# A nanobody interface with an RHS repeat protein

The target was an RHS repeat protein from Lentisphaerae bacterium ADurb.Bin242, possibly a single domain of it. The binder was a 112-residue nanobody, numbered sequentially along its chain. Nothing was measured: all structures and outcomes were computed by a predictive model.

Target sequence: MNWQMANPNYRKPNLGEDVSECMWTNRRAWRVTAVDADGKGATLTRYTPKYIDKAYGDESYEYDDADGNPLLDERQTMHIRYKYKSWRTDSGRKIDLAWGRRDEYRDPSF

Starting nanobody: EVQLVESGGGLVQAGGSLRLSCVASGITISRSFMAWYRQPPGNERDWVATIIRDFTNYADSVKGRFTVSRDNAKNTLYLQMNSLEPEDTATYYCWDVNRDIWGQGTLVTVSS

This is the structural model for those sequences.
């Protein structure tokens, strides 16, 4: 059995790809800004999107500046690795990711 | 017309240095998310380095030897390559990651 058949939830991170961290009440948007040589890891950089007054529950954030550059805080980074059939931070914490999406959400009841 | 044009490649002995340039036209790259990739002969493209504003990241294989920088006045991205090794032999490409624009590449050959 090859490695990919044993790891069905794996996908290779691509530089410049957006990814959303899915939490209990929140979602955080990240961008892939570095990739590991073996294709099993990446460095994510945090979006700091600007809130806009749109319909509740829709994408109510601006993720890019006026020139089309992503609103990133380069000092907020997180390295992730695929192991034990899951994506994990360097501390070993399992992290739920939605690849290809930038979904910022903060539960207003908090 | 939007273009990225790499230059500065050539033949160099192991231990030597080269500086690659990537000149942008039709777009401004001063604050862009830019990357260098390389394609060794017969292999896939490998990530080398990334620059976002002033923050840089490097592949482990080139850390300490390669430095990425840019000159906003010249709309140019640079890759300074020191302590070159034969395994650095590849065609080097610059990439504007957000716009998905690649240069044509410049060949670097490192002889032992």
């Amino acid at each position: 059995m090859n490695w990919q058949m044993a790891n069905p939830n794996y996908r290779k991170p691509n530089l410049g790809e957006d990814v959303s961290e899915c939490m209990w009440t929140n979602r955080r948007a990240w961008r892939v800004t570095a990739v590991d040589a073996d294709g099993k890891g990446a460095t994510l950089t945090r979006y700091t999107p600007k809130y806009i007054d749109k319909a509740y529950g829709d994408e109510s954030y601006e993720y890019d500046d006026a020139d089309g550059n992503p609103l990133l805080d380069e000092r907020q980074t997180m390295h992730i690795r695929y192991k034990y059939k899951s994506w994990r931070t360097d501390s070993g914490r399992k992290i739920d990711l939605a690849w290809g999406r930038r979904d910022e959400y903060r539960d207003p009841s908090f | 017309e939007v273009q990225l044009v790499e230059s500065g490649g050539g033949l160099v002995q192991a231990g030597g240095s080269l500086r690659l340039s990537c000149v942008a036209s039709g777009i401004t790259i001063s604050r862009s998310f830019m990357a260098w990739y390389r394609q060794p002969p017969g292999n896939e493209r490998d990530w080398v380095a990334t620059i976002i504003r002033d923050f840089t990241n490097y592949a482990d294989s080139v850390k300490g030897r390669f430095t990425v920088s840019r000159d906003n006045a010249k709309n140019t991205l640079y890759l300074q390559m020191n302590s070159l090794e034969p395994e650095d032999t590849a065609t080097y490409y610059c990439w504007d990651v957000n716009r998905d624009i690649w240069g044509q590449g410049t060949l670097v050959t490192v002889s032992s």

The site comprised target strand residues G16, R31, T33, A34, V35 and T45, with loop residues L15, D64, D65, D67 to P70, L72 and E74. Initially, binder F33, Y37, W47, W95 and V97 surrounded target L15, while CDR2 lay along target T33, A34 and E74. Every substitution was made in the binder, and each variant was compared with the parent sequence, the best design up to that point.

## The contacts with target L15 and E74

F33->Y, in CDR1, was predicted to weaken binding greatly. The phenylalanine had rested against target L15, G16, R31 and T33, whereas the variant could not be placed reliably. The added hydroxyl may have lacked room or a hydrogen-bonding partner.

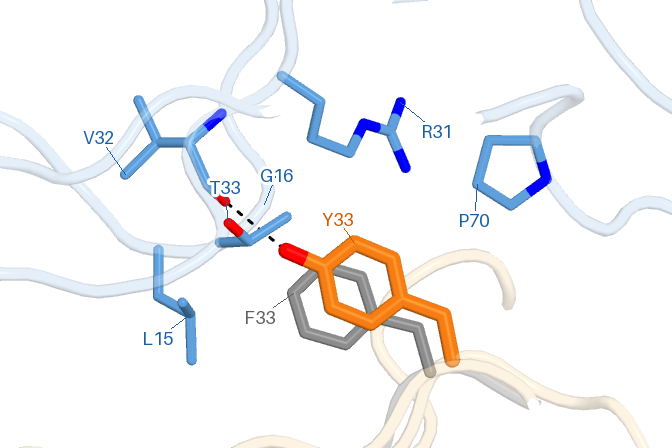
F33->Y near target L15, G16, R31 and T33, with the old side chain gray, the new one orange and target residues blue. Only one of the repeated predictions is pictured each time, with dashes for its possible hydrogen bonds; a bond that most other predictions lack is treated as absent in the text.

F55->G, in CDR2, was predicted to strengthen binding. The ring had lain against target E74 and R75. Without it, the backbone of binder residues 53, 54 and 55 hydrogen-bonded to E74, although binder D54 also came near that like charge. Glycine's flexibility probably let the turn settle around the glutamate. G55 entered the parent sequence.

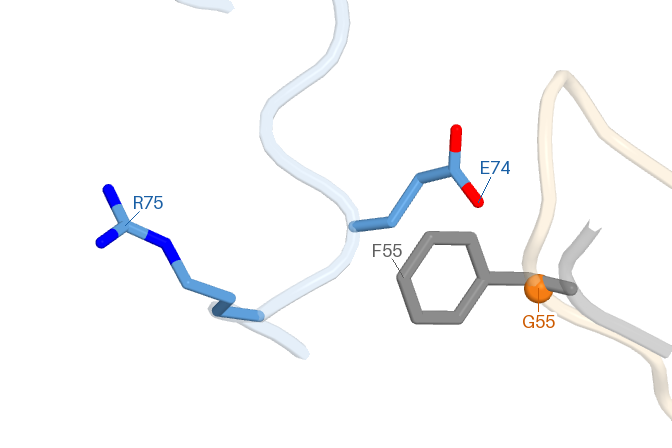
F55->G beside target E74 and R75.

With R53->E, predicted binding was sharply reduced. The arginine had formed a salt bridge and a backbone hydrogen bond with target E74, and the variant had no dependable binding geometry. Reversing the charge plausibly turned attraction into repulsion.

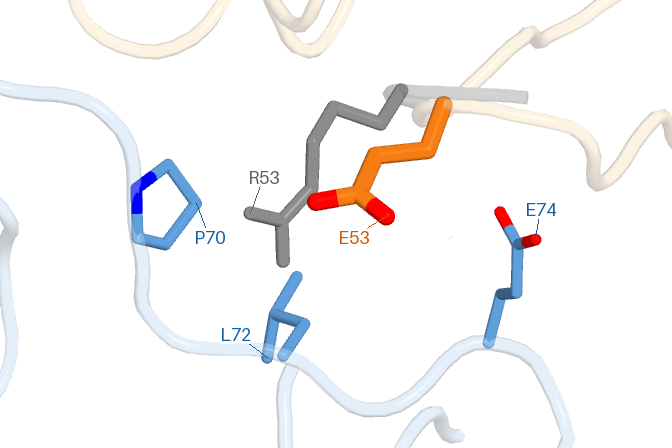
R53->E near target P70, L72 and E74.

## CDR3 and the CDR2 turn

V97->T, in CDR3, was computed to be highly unfavorable. Valine had packed against target L15, but threonine kept no consistent contact. The two are similar in shape, which suggested that a hydroxyl was a poor replacement for a methyl group beside the leucine.

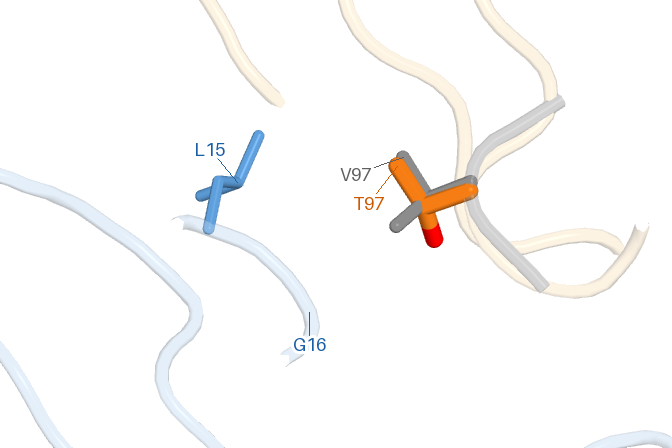
V97->T beside target L15 and G16.

A variant combining I52->V, R53->Q and V97->I was predicted to bind far more weakly, and its position on the target was uncertain. It shortened the side chain touching target T33 and E74, removed the charge paired with E74, and added bulk beside target L15. These effects could not be separated.

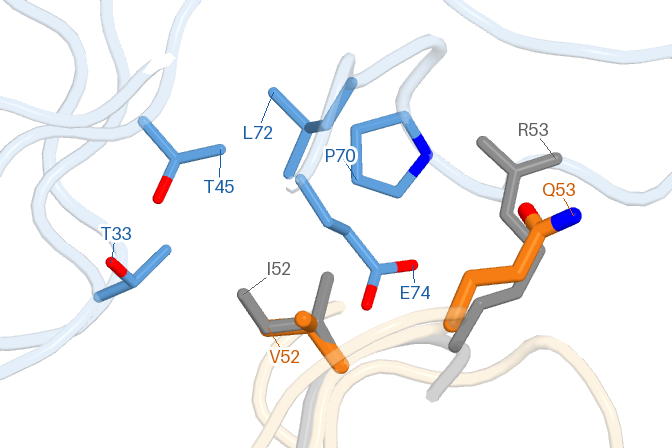
I52->V and R53->Q overlaid on the parent's pose, near target T33, T45 and E74.

Together, S32->V, G55->N and N57->K were much inferior by the score. In the parent, S32 had grazed target N69, G55 had bonded to target E74, and N57 had rested on target A34. No reliable complex emerged. A less flexible turn was one possible cause, but both other substitutions also added bulk.

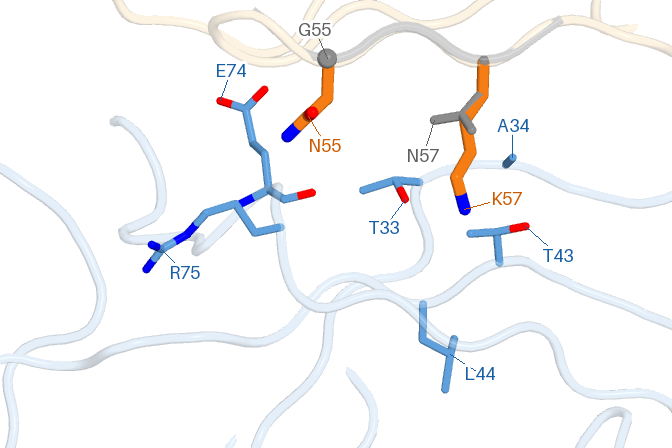
N57->K and G55->N overlaid on the parent's pose, near target T33, A34 and E74.

## Side chains around target T33

I52->N was predicted to weaken binding severely. Isoleucine had packed against target T33 and E74, and the variant found no convincing placement. Even polar residues present carbon surfaces, which an amide probably covered less well than a hydrocarbon did.

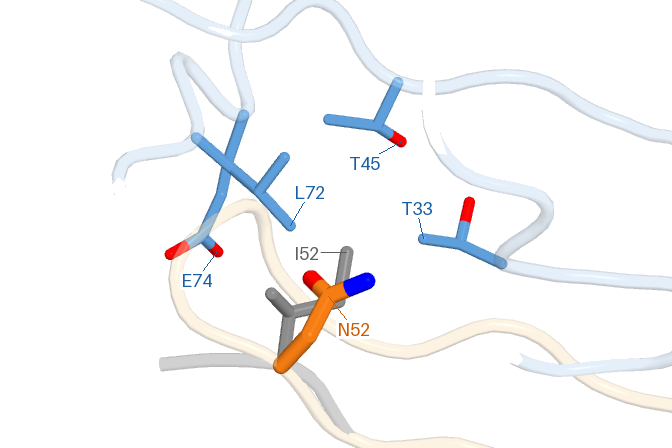
I52->N overlaid on the parent's pose, among target T33, T45, L72 and E74.

Predicted binding was improved by I52->L. Leucine touched the same target residues, T33 and E74, so the contacts did not explain the gain. Moving the branch farther from the backbone may have eased the fit. L52 was carried forward.

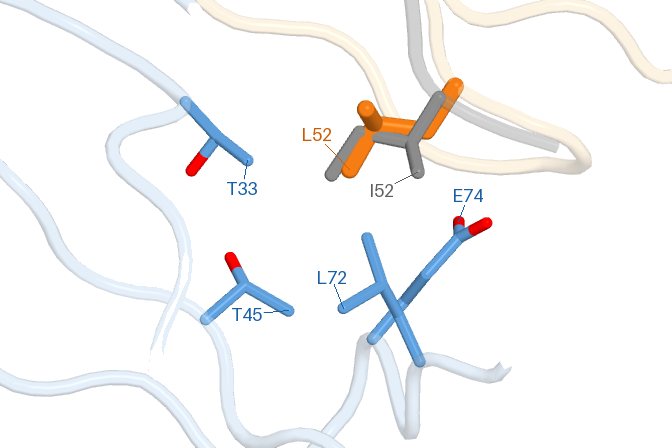
I52->L among target T33, T45, L72 and E74.

The F33->L variant was predicted to bind more weakly. Where the ring had covered target L15, G16, R31 and T33, leucine only brushed G16 and R31. The smaller side chain apparently left this surface underfilled.

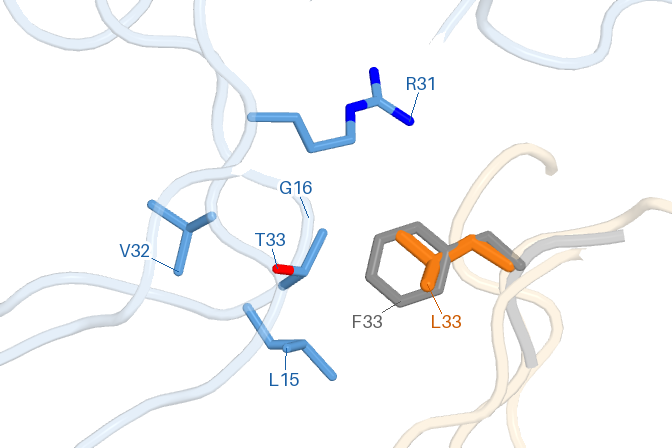
F33->L facing target L15, G16, R31 and T33.

R53->N was computed to be strongly unfavorable and left the binding geometry unresolved. In this parent, R53 bonded to target E74 only through its backbone, which asparagine could also supply. The local contacts therefore gave no explanation, though the loss of a long, positive side chain near an acidic surface may have mattered.

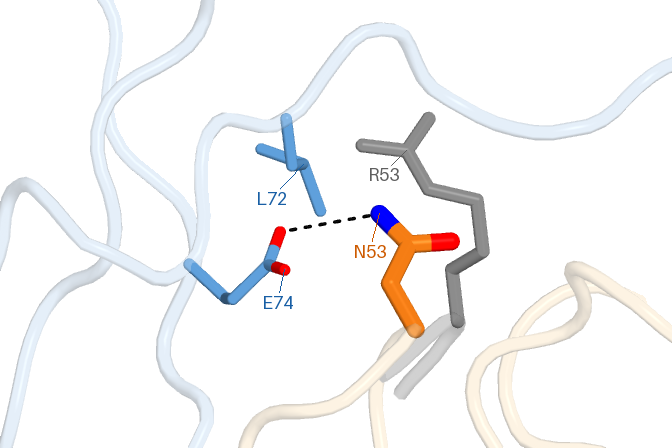
R53->N near target L72 and E74.

Combining F33->L, L52->I and D54->N greatly reduced predicted binding. L33 again met the target only lightly. However, I52 added contacts with target T45 and L72, and N54 kept the backbone bond to target E74 without the like charge. Binder R31 also paired with target D65 and touched N69, while binder T50 packed against target T33. The contacts did not account for so large a decline.

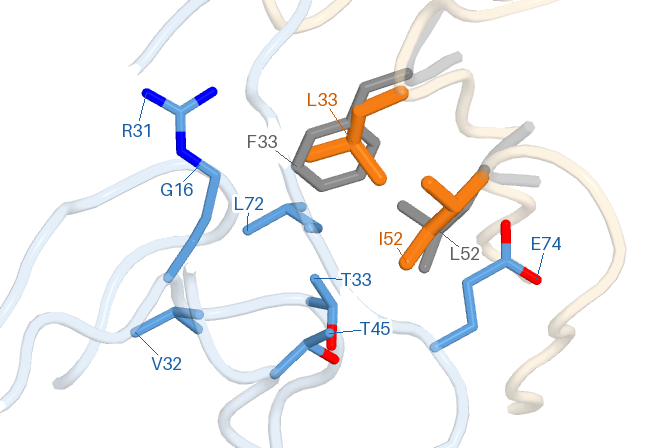
F33->L and L52->I near target R31, T33, T45, L72 and E74.

## The acidic loop and its neighbors

The combination of S32->A, F33->L and D54->S was predicted to bind more tightly. A32 grazed target N69 as serine had, while L33 now packed against target R31 and P70. S54 kept the backbone bond to target E74 and replaced a like charge with a side-chain hydrogen bond. Binder R31 gained a salt bridge to target D67, binder R53 gained one to D65, and binder T50 packed against target T33. Meanwhile, binder L52 and V97 lost their packing against target T33 and L15, respectively.

All three substitutions entered the parent sequence, and none could be credited individually. Because F33->L alone had been computed to be unfavorable, its acceptance here seemed to depend on its companions.

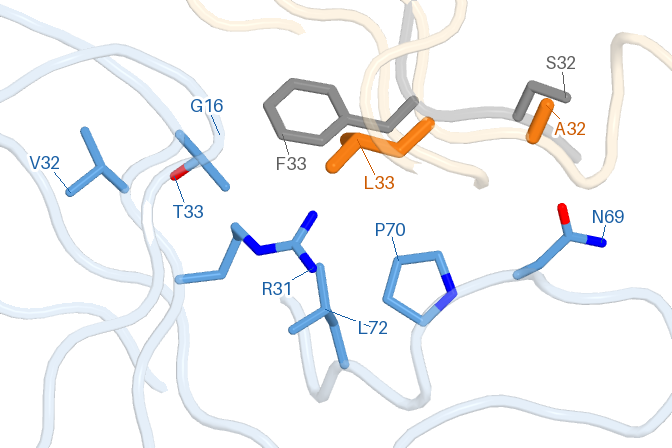
F33->L and S32->A near target R31, T33, N69 and P70.

Introducing A32->E, L33->R and N98->K was predicted to weaken binding drastically, with no trustworthy complex. A32 had lain by target N69, and L33 against target R31 and P70. N98, in CDR3, had hydrogen-bonded to target R31, D64 and the G68 backbone while touching P70. New positive charges near target R31, or a negative one near the acidic loop, could each have interfered.

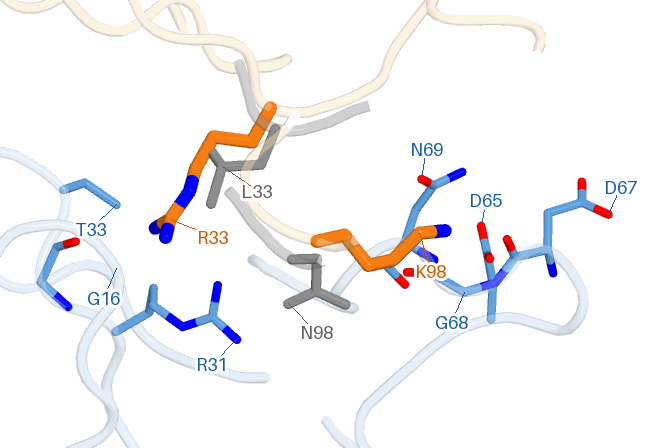
N98->K and L33->R overlaid on the parent's pose, near target R31, D65, D67 and G68.

L52->F was far inferior by the score. Leucine had packed against target E74, whereas the variant could not be positioned with confidence. A rigid ring was probably too bulky for this space.

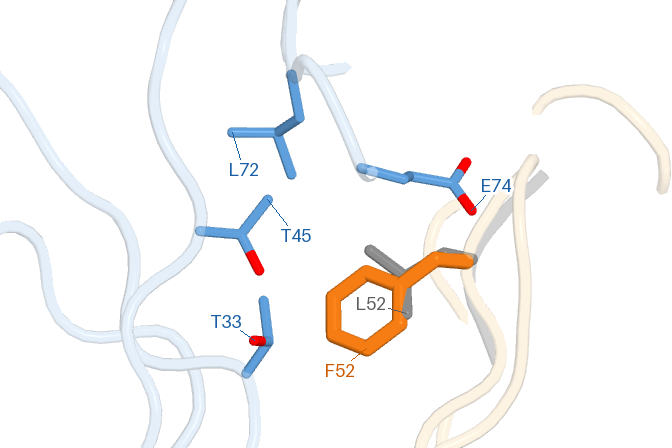
L52->F overlaid on the parent's pose, among target T33, T45, L72 and E74.

V97->T, repeated in the newer parent sequence, reduced predicted binding, though less severely than before. Both side chains only skimmed target L15, G16 and R31. Binder L52 regained target T33 and binder R99 packed against target G68, but binder G55 lost its bond to target E74. The milder penalty may have reflected valine's already looser contact with L15.

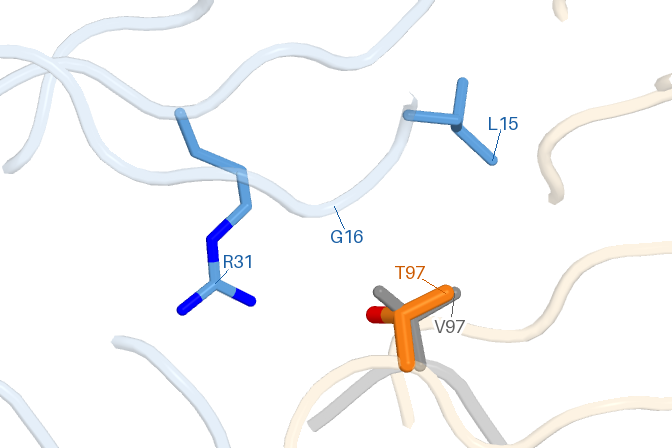
V97->T near target L15, G16 and R31.

The variant carrying L52->W, N98->M and R99->H was computed to be very unfavorable and had no reliable placement. Tryptophan put a large ring beside target E74, and methionine could not reproduce the hydrogen bonds of N98. Histidine shortened a side chain that had bonded to target N69 and the D67 backbone. Any of these could have contributed.

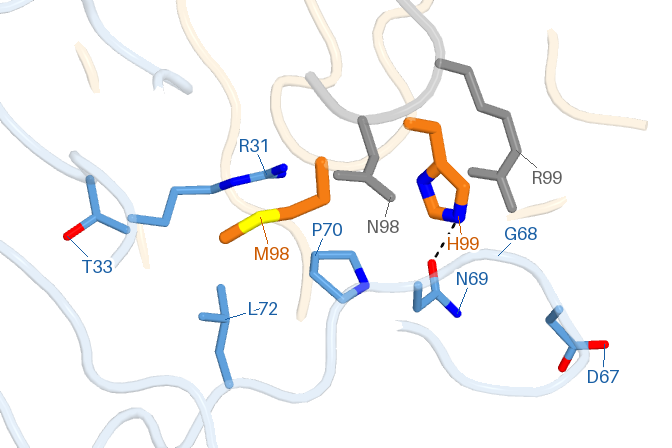
N98->M and R99->H overlaid on the parent's pose, near target R31, D67, G68 and N69.

R31->F, in the binder's CDR1, was predicted to weaken binding. Salt bridges to target D65 and D67 gave way to a glancing contact with N69. Binder L33 lost target P70, and binder T50 and N57 lost contacts with target T33, although L52 regained that residue. The acidic loop appeared to prefer a positive partner.

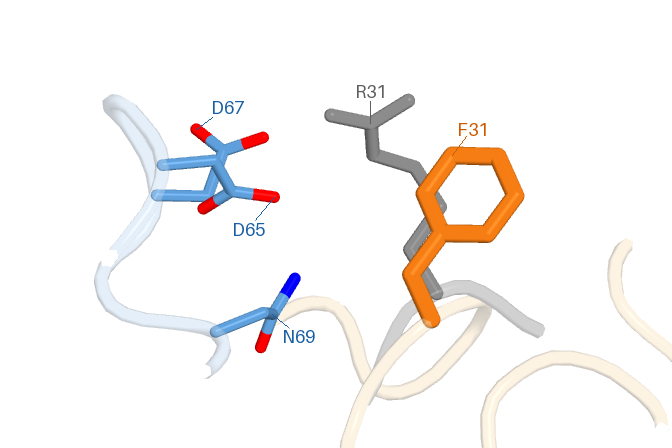
R31->F near target D65, D67 and N69.

## The complete interface

The best design carried S32->A, F33->L, I52->L, D54->S and F55->G. It was predicted to bind far more tightly than the starting nanobody, with a confidently modelled interface.

Final nanobody: EVQLVESGGGLVQAGGSLRLSCVASGITISRALMAWYRQPPGNERDWVATILRSGTNYADSVKGRFTVSRDNAKNTLYLQMNSLEPEDTATYYCWDVNRDIWGQGTLVTVSS

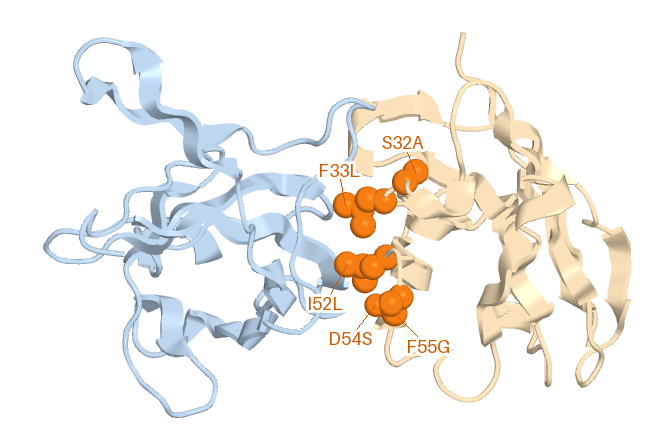
The final complex, with the target pale blue, the binder pale orange and side chains that differ from the start as orange spheres.

The predictions favored arginines at binder positions 31 and 53, facing the acidic loop that holds target D65 and D67. Around target E74, they favored leucine at 52 and a compact S54 and G55 turn offering hydrogen bonds. Position 33 suited a nonpolar side chain, with leucine favored only alongside A32 and S54, and position 97 preferred valine to threonine.

Binder Y37, W47 and W95 covered target L15, T50 and N57 bonded to the target T33 backbone, and N98 and R99 bonded to the acidic loop. None of these was varied alone, so their importance was inferred from contacts. The predictions argued against tyrosine at 33, a polar or aromatic residue at 52, an added hydroxyl at 97, and removing the positive charge at 31 or 53.